# Reshaping a minibinder for a DUF192 protein

The target is a DUF192 domain-containing protein from Pelistega ratti. The site comprises a short helix, nearby loops and part of the N-terminal tail.

Target sequence: MAKTSSIPEAPPHTITLHFPKQILTAEIVNNSTSRAKGLMFRQKLEKNTGMLFVFPDSQRRCFWMKNTFIPLSIAYIDHHHQIIDILDLHPLDETAICSSQPAMFALEVNQGWFDQHHIRVGDTINIPLLSAY

Starting binder, 91 residues: MEFLDSLSEDELAAYIIVYLASQLEDGRKFKFLFDGIKYTYVAKKGNIVIIRFIYNGKQIRITYDAKKDTFKYNASLETLREILRKLPRRV

Backbone model:
Amino acid sequence: MAKTSSIPEAPPHTITLHFPKQILTAEIVNNSTSRAKGLMFRQKLEKNTGMLFVFPDSQRRCFWMKNTFIPLSIAYIDHHHQIIDILDLHPLDETAICSSQPAMFALEVNQGWFDQHHIRVGDTINIPLLSAY
Amino acid sequence: MEFLDSLSEDELAAYIIVYLASQLEDGRKFKFLFDGIKYTYVAKKGNIVIIRFIYNGKQIRITYDAKKDTFKYNASLETLREILRKLPRRV
């Protein structure tokens, strides 16, 4: 039998998100498998970096921390680019942590990063159009 | 509510692919003998990924088209959920 190869890996894409007093470099995940993997197995998330989850539609979203070792905070973001929830995610916790309203995006960062930079529920994030993905 | 209960069939399939493909990303072959799951095989042709394994005596096939972001599989929602619950936590 011929050897098989692993699942195709999409090239990494990042965007710069501009907050009033800080920039964040976010890796974009916008297909089923990249969203499912998320930050699993990673040992660290560099300072002022994150992961922007892009969904195909606006629905209630739930996240867990299975196989995820980095303490995180998540912002759920609606289709108007407004933050609707900011929640802490604890390493290896398989409890579902869900948005309170339909979300089009989710942004994961190191735990405490939103609070440190005074980013709150109700803030609008400038998310460029991501149609190339 | 349990996280896996919040997932669609396609989302469950995506997690199964991510977990099983991560076991093979360094070129290692493996077989589980784990709660009825055994003999995992991954094939890739272009943008198509096929994962085959045996669960409770039945061959399960999940096909993923990475370009279209679409899935085909021969398992029910409940079977996909059961499989994902039983996969080991370690890479």

All structures and binding effects here come from a prediction model, so treat them as plausible estimates, not measurements.

In the starting model, the binder's Phe3 lies against target Cys62, Phe63, Trp64 and Ala96. Binder helix 1 meets the target helix through Ala14, Tyr15 and Val18, while binder Asp69 hydrogen-bonds to target Ser32. Each trial makes substitutions in the reference, the best binder so far, and is compared with it.

## Trial 1: K29R and F71H

With K29R and F71H, the modelled interaction gets much weaker. Binder Phe71, on strand 4, rests against target Ser32 in the reference, whereas loop residue Lys29 has no stable partner. A more polar ring at 71 may fit poorly, but the variant cannot be placed reliably, so its contacts are unknown. The starting design remains the reference.

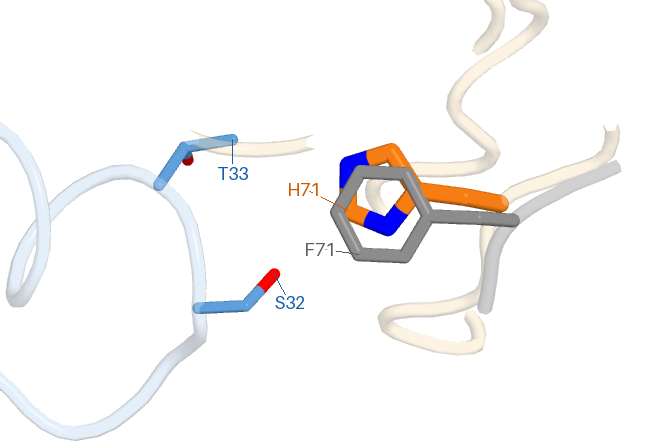
F71H beside target Ser32 and Thr33, with the old side chain gray, the new one orange and target residues blue. Each close-up shows one of several predicted models, with close polar atoms joined by dashes; a bond that most other predictions lack is treated as absent in the text.

## Trial 2: K44V, V49I and R89E

K44V, V49I and R89E leave the modelled interaction about the same and are not kept. On the binder's strands, Val44 retains target Pro8 but loses Ser5, while Ile49 adds target Ile7. In helix 2, R89E turns a salt bridge with target Glu94 into a meeting of like charges, yet gains a backbone hydrogen bond to target Asn67. Gains and losses may cancel.

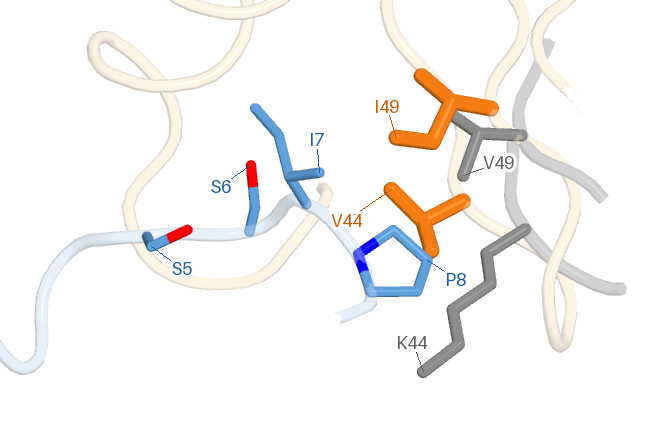
K44V and V49I with target Ser5, Ser6, Ile7 and Pro8.

## Trial 3: Y41S, D65N and P88L

Y41S, D65N and P88L make the modelled interaction much stronger, and all enter the reference. Binder strand positions 41 and 65 have no lasting target contact before or after. In helix 2, however, Leu88 reaches target Trp64 and Lys66, which proline does not. Leucine suits an indole ring and a lysine's hydrocarbon stem, making it the likeliest contributor, though it is not tested alone.

Binder Tyr15 and Tyr19 also gain hydrogen bonds to target Trp64 and Asn67, respectively. The gains apparently outweigh losing binder Arg89's salt bridge and the contacts of Leu4 with target Trp64 and Tyr15 with target Met40.

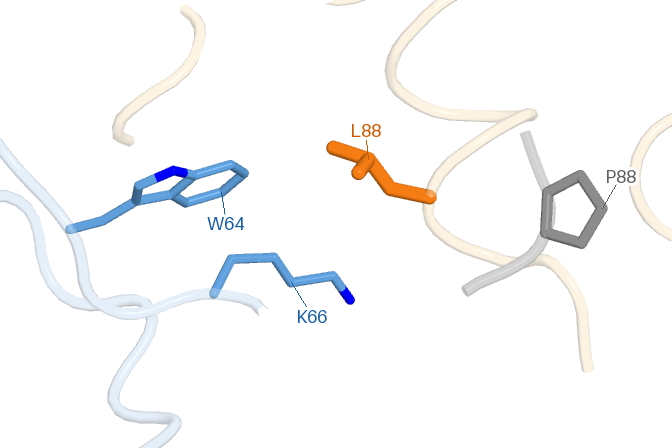
P88L with target Trp64 and Lys66, the old binder superimposed on the new pose.

## Trial 4: F3V and V42F

After F3V and V42F, the modelled interaction is much weaker, so both are dropped. In the binder's N-terminal loop, Val3 keeps target Trp64 and Ala96 but loses Cys62 and Phe63, probably because it cannot span the patch as a ring does. Binder Tyr19 also loses its hydrogen bond. Closer contact between Phe42, on strand 1, and target Ser6 evidently does not compensate.

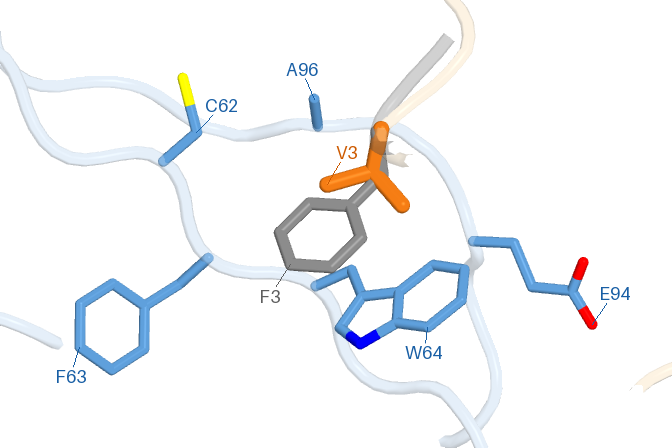
F3V with target Cys62, Phe63, Trp64 and Ala96.

## Trial 5: F3A, V42M and G46D

F3A, V42M and G46D greatly weaken the modelled interaction, and the reference stands. Binder Met42 and Asp46 only graze the target's tail, like the residues they replace. Ala3 gives up target Cys62 and Phe63, and the Tyr19 hydrogen bond disappears again. The resemblance to trial 4 points to the missing phenyl ring.

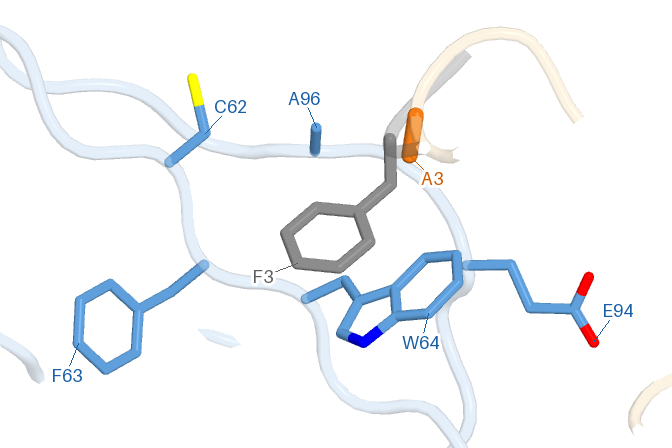
F3A beside target Cys62, Phe63, Trp64 and Ala96.

## Trial 6: A14S, K44L and D69E

Combining A14S, K44L and D69E gives a much weaker modelled interaction, with no dependable placement, and the set is discarded. In the reference, binder Ala14 sits against target Ser32 and Thr33, Lys44 against target Ser6 and Pro8, and Asp69 against target Asn31 and Ser32. A hydroxyl at 14 could disturb close packing, but this trial cannot separate the causes.

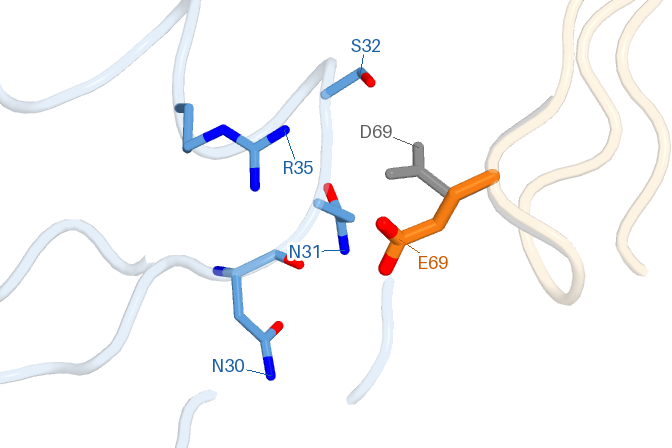
D69E with target Asn31, Ser32 and Arg35, the variant overlaid on the reference pose.

## Trial 7: F3H, E11A and D69G

The modelled interaction weakens sharply with F3H, E11A and D69G, and none is kept. Binder Glu11, in helix 1, only brushes target Arg61, so the other changes seem likelier causes. Histidine makes position 3 more polar, and glycine removes the carboxylate that bonds to target Ser32. No trustworthy pose is available to confirm this.

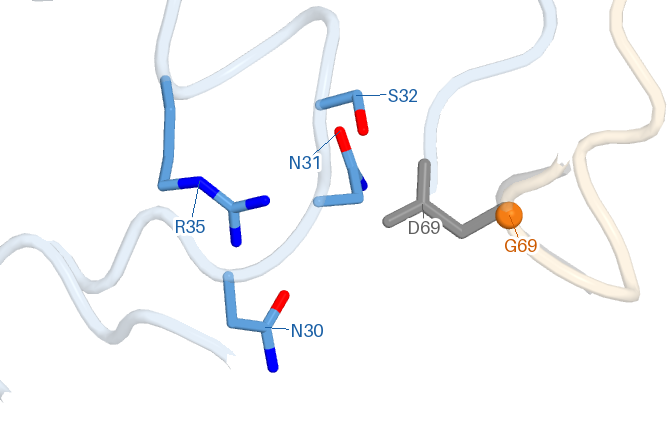
D69G near target Asn31, Ser32 and Arg35, the variant overlaid on the reference pose.

## Trial 8: K44Q, D69R and L88W

K44Q, D69R and L88W yield a much weaker modelled interaction and are set aside. The variant's position is uncertain, so explanations are tentative. Binder Arg69 would replace a hydrogen-bond acceptor with a positive charge near target Arg35, and Trp88 might crowd target Trp64 and Lys66. Gln44 alters a contact with the target's tail.

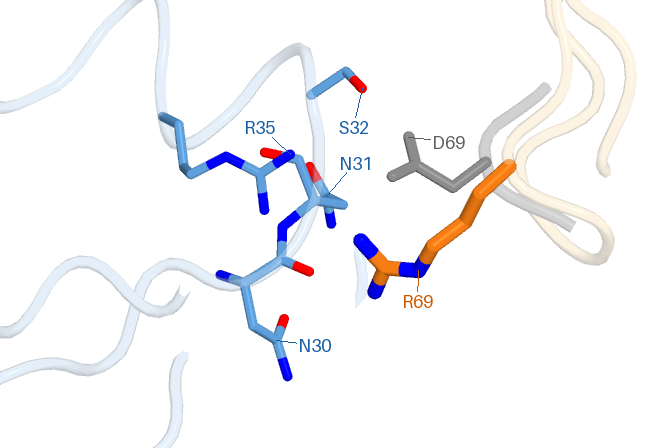
D69R with target Asn31, Ser32 and Arg35, the variant superimposed on the reference pose.

## Trial 9: S6M, V42M and A66E

With S6M, V42M and A66E, the modelled interaction gets stronger, and this becomes the reference. Where binder Ser6 touches only target Cys62, Met6 also reaches Ala96 and Cys98. A long, flexible, nonpolar side chain plausibly suits this hydrophobic surface. Binder Met42 and Glu66 make no persistent contact here, and Ala66's contact with target Pro8 is gone. Elsewhere, binder Leu4, Ile17 and Tyr19 pick up target Trp64, Thr33 and Met40, respectively, so credit may be shared.

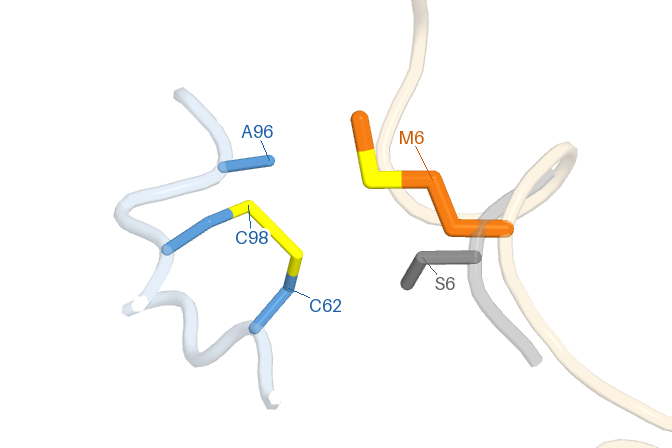
S6M with target Cys62, Ala96 and Cys98.

## Trial 10: F3W, L4F and F71Y

F3W, L4F and F71Y leave the modelled interaction much weaker and are rejected. Each enlarges a binder side chain already touching the target: Phe3 and Leu4 at target Trp64, and Phe71 at target Ser32. Crowding is a reasonable guess, although no reliable pose shows it.

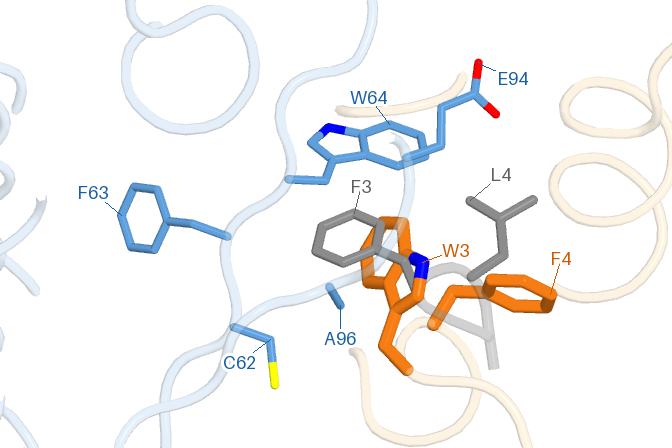
F3W and L4F with target Cys62, Phe63, Trp64 and Ala96.

## Trial 11: S22E and Q23L

S22E and Q23L, both in helix 1, strengthen the modelled interaction and are carried forward. Binder Glu22 lies against target Phe41 as serine does, and position 23 stays out of regular contact. The binder's terminal Val91 regains target Phe41, but otherwise the contacts do little to explain the gain.

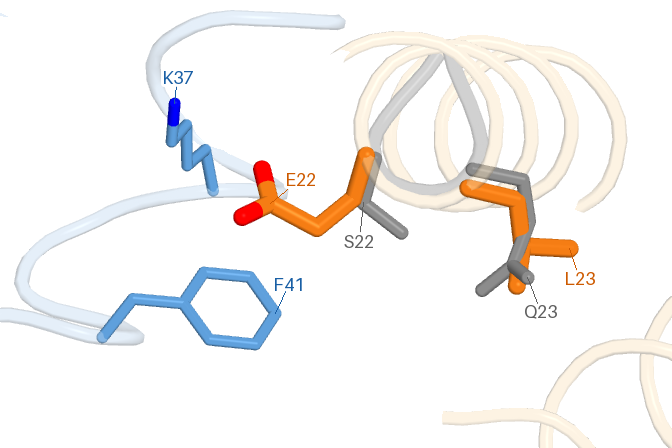
S22E and Q23L with target Lys37 and Phe41.

## Trial 12: A21N, A43K and K44V

The modelled interaction hardly changes with A21N, A43K and K44V, so the reference stays. Binder Asn21 loses alanine's contact with target Ile7, Val44 leaves target Pro8 and merely skims Ser5, and position 43 remains unengaged. These contacts with the tail seem to contribute little.

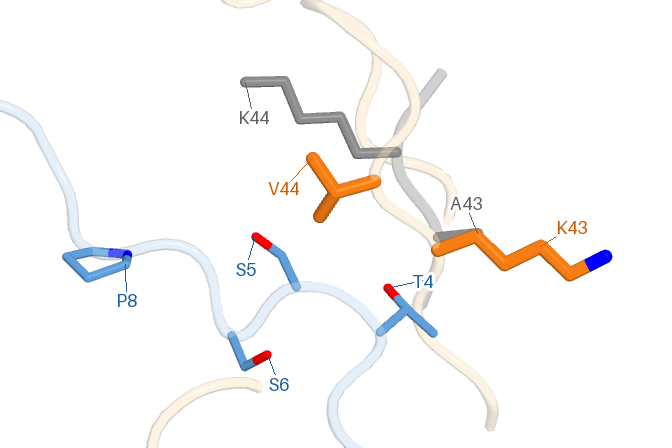
K44V and A43K with target Thr4, Ser5, Ser6 and Pro8.

## Trial 13: F3N, E22W and K29L

F3N, E22W and K29L make the modelled interaction far weaker and are dropped. Binder Trp22 still meets target Phe41, and Leu29 has no regular partner. Small, polar Asn3 loses the whole patch that phenylalanine covers. The binder shifts, with Leu4 leaving target Trp64 and Met6 leaving target Cys62 and Ala96, which suggests that Phe3 anchors its neighbours.

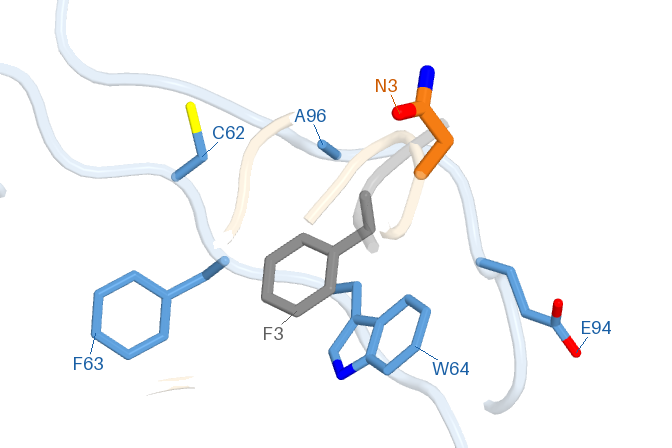
F3N near target Cys62, Phe63, Trp64 and Ala96.

## Trial 14: L24I, E25K and D69E

After L24I, E25K and D69E, the modelled interaction is essentially unchanged, and the reference is retained. Binder Glu69 preserves the hydrogen bonds to target Ser32 and the salt bridge that Asp69 now makes with target Arg35. In helix 1, Ile24 loses a faint tail contact, and Lys25 approaches the like-charged target Lys37. Either carboxylate thus appears acceptable at 69, shifting suspicion in trial 6 toward A14S or K44L.

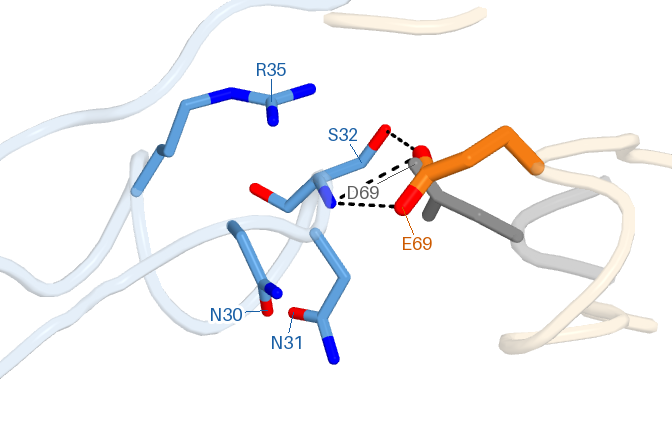
D69E beside target Asn31, Ser32 and Arg35.

## Trial 15: V18Y, Y19T and K29L

A much weaker modelled interaction follows V18Y, Y19T and K29L, and none is adopted. Binder Tyr18 keeps target Lys37 but loses valine's contact with Thr33, while Thr19 loses target Met40 and Asn67. Position 29 remains off the interface. Binder Leu4 and Met6 also shed contacts, so a bulky ring at 18 may disturb how the binder sits.

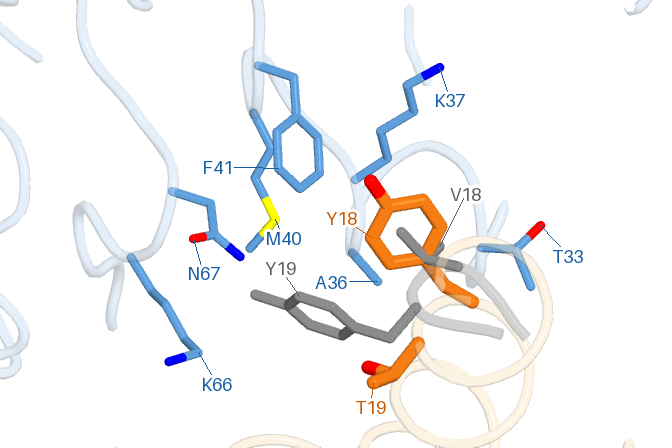
V18Y and Y19T with target Thr33, Lys37, Met40 and Asn67.

## Trial 16: L4V, E25A and E66Q

L4V, E25A and E66Q make little difference to the modelled interaction and are not retained. Binder Val4 still reaches target Trp64, suggesting that a smaller aliphatic group suffices, although Met6 loses target Cys98. Binder positions 25 and 66 only brush the tail before and after.

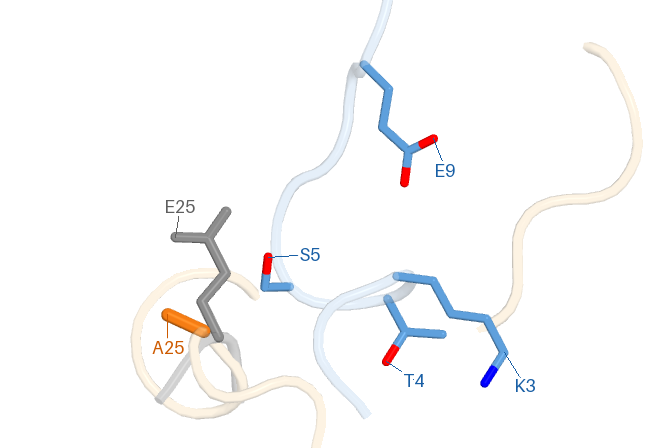
E25A with target Lys3, Thr4, Ser5 and Glu9.

## Trial 17: Y19T, G27P and Y64V

With Y19T, G27P and Y64V, the modelled interaction holds roughly level, and the reference stays. Binder Thr19 again loses target Met40 and Asn67, Val64 on strand 3 loses target Thr33, and loop position 27 remains unengaged. New hydrogen bonds from binder Glu66 to target Asn31 and Thr33 may compensate. Tolerance of Y19T here makes V18Y the stronger suspect in trial 15.

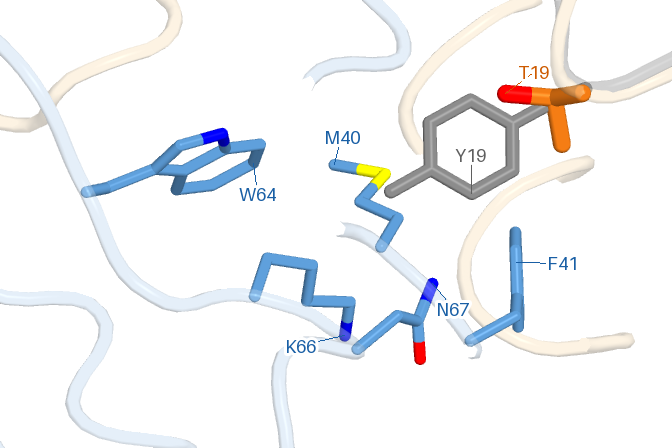
Y19T with target Met40, Phe41, Trp64 and Asn67.

## Trial 18: F3K, E66D and F71L

F3K, E66D and F71L weaken the modelled interaction greatly and are discarded. Binder Lys3 touches target Trp64 and hydrogen-bonds to the Cys62 backbone, but loses Phe63 and Ala96, probably a poor exchange on a nonpolar patch. Binder Leu4 leaves target Trp64, Leu71 scarcely reaches target Ser32, and Asp66 loses a glancing tail contact.

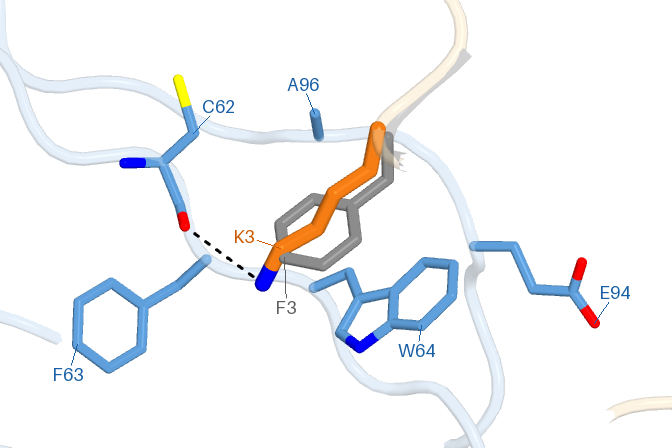
F3K with target Cys62, Phe63, Trp64 and Ala96.

## The resulting design

The best design is the reference from trial 11, carrying S6M, S22E, Q23L, Y41S, V42M, D65N, A66E and P88L. Its modelled interaction is much stronger than the starting binder's, and its interface is predicted with confidence.

Final sequence: MEFLDMLSEDELAAYIIVYLAELLEDGRKFKFLFDGIKYTSMAKKGNIVIIRFIYNGKQIRITYNEKKDTFKYNASLETLREILRKLLRRV

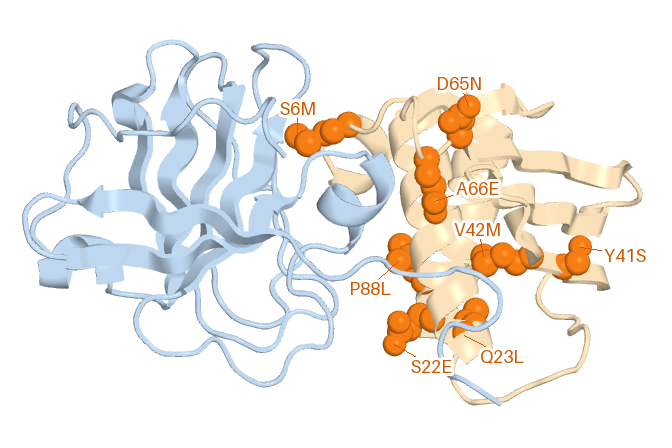
The final complex, with the target pale blue, the binder pale orange and side chains that differ from the start as orange spheres.

## What this target wants from a binder

The predictions favor nonpolar cover for the target loops around Trp64 and Ala96: phenylalanine at binder position 3, leucine or valine at 4, methionine at 6 and leucine at 88. At the target helix, they favor compact Ala14 and Val18, Phe71, and a carboxylate at 69 that pairs with target Ser32 and Arg35. Binder Tyr15 bridges the two regions but is never varied, while contacts with the target's tail look more forgiving.

The predictions argue against replacing binder Phe3 or Phe71, removing the acid at 69, or placing large aromatics at 18 or 88. Every variant altering binder Lys29 also fares badly, though always alongside a change at the interface. Because all substitutions come in groups, each of these preferences remains an inference.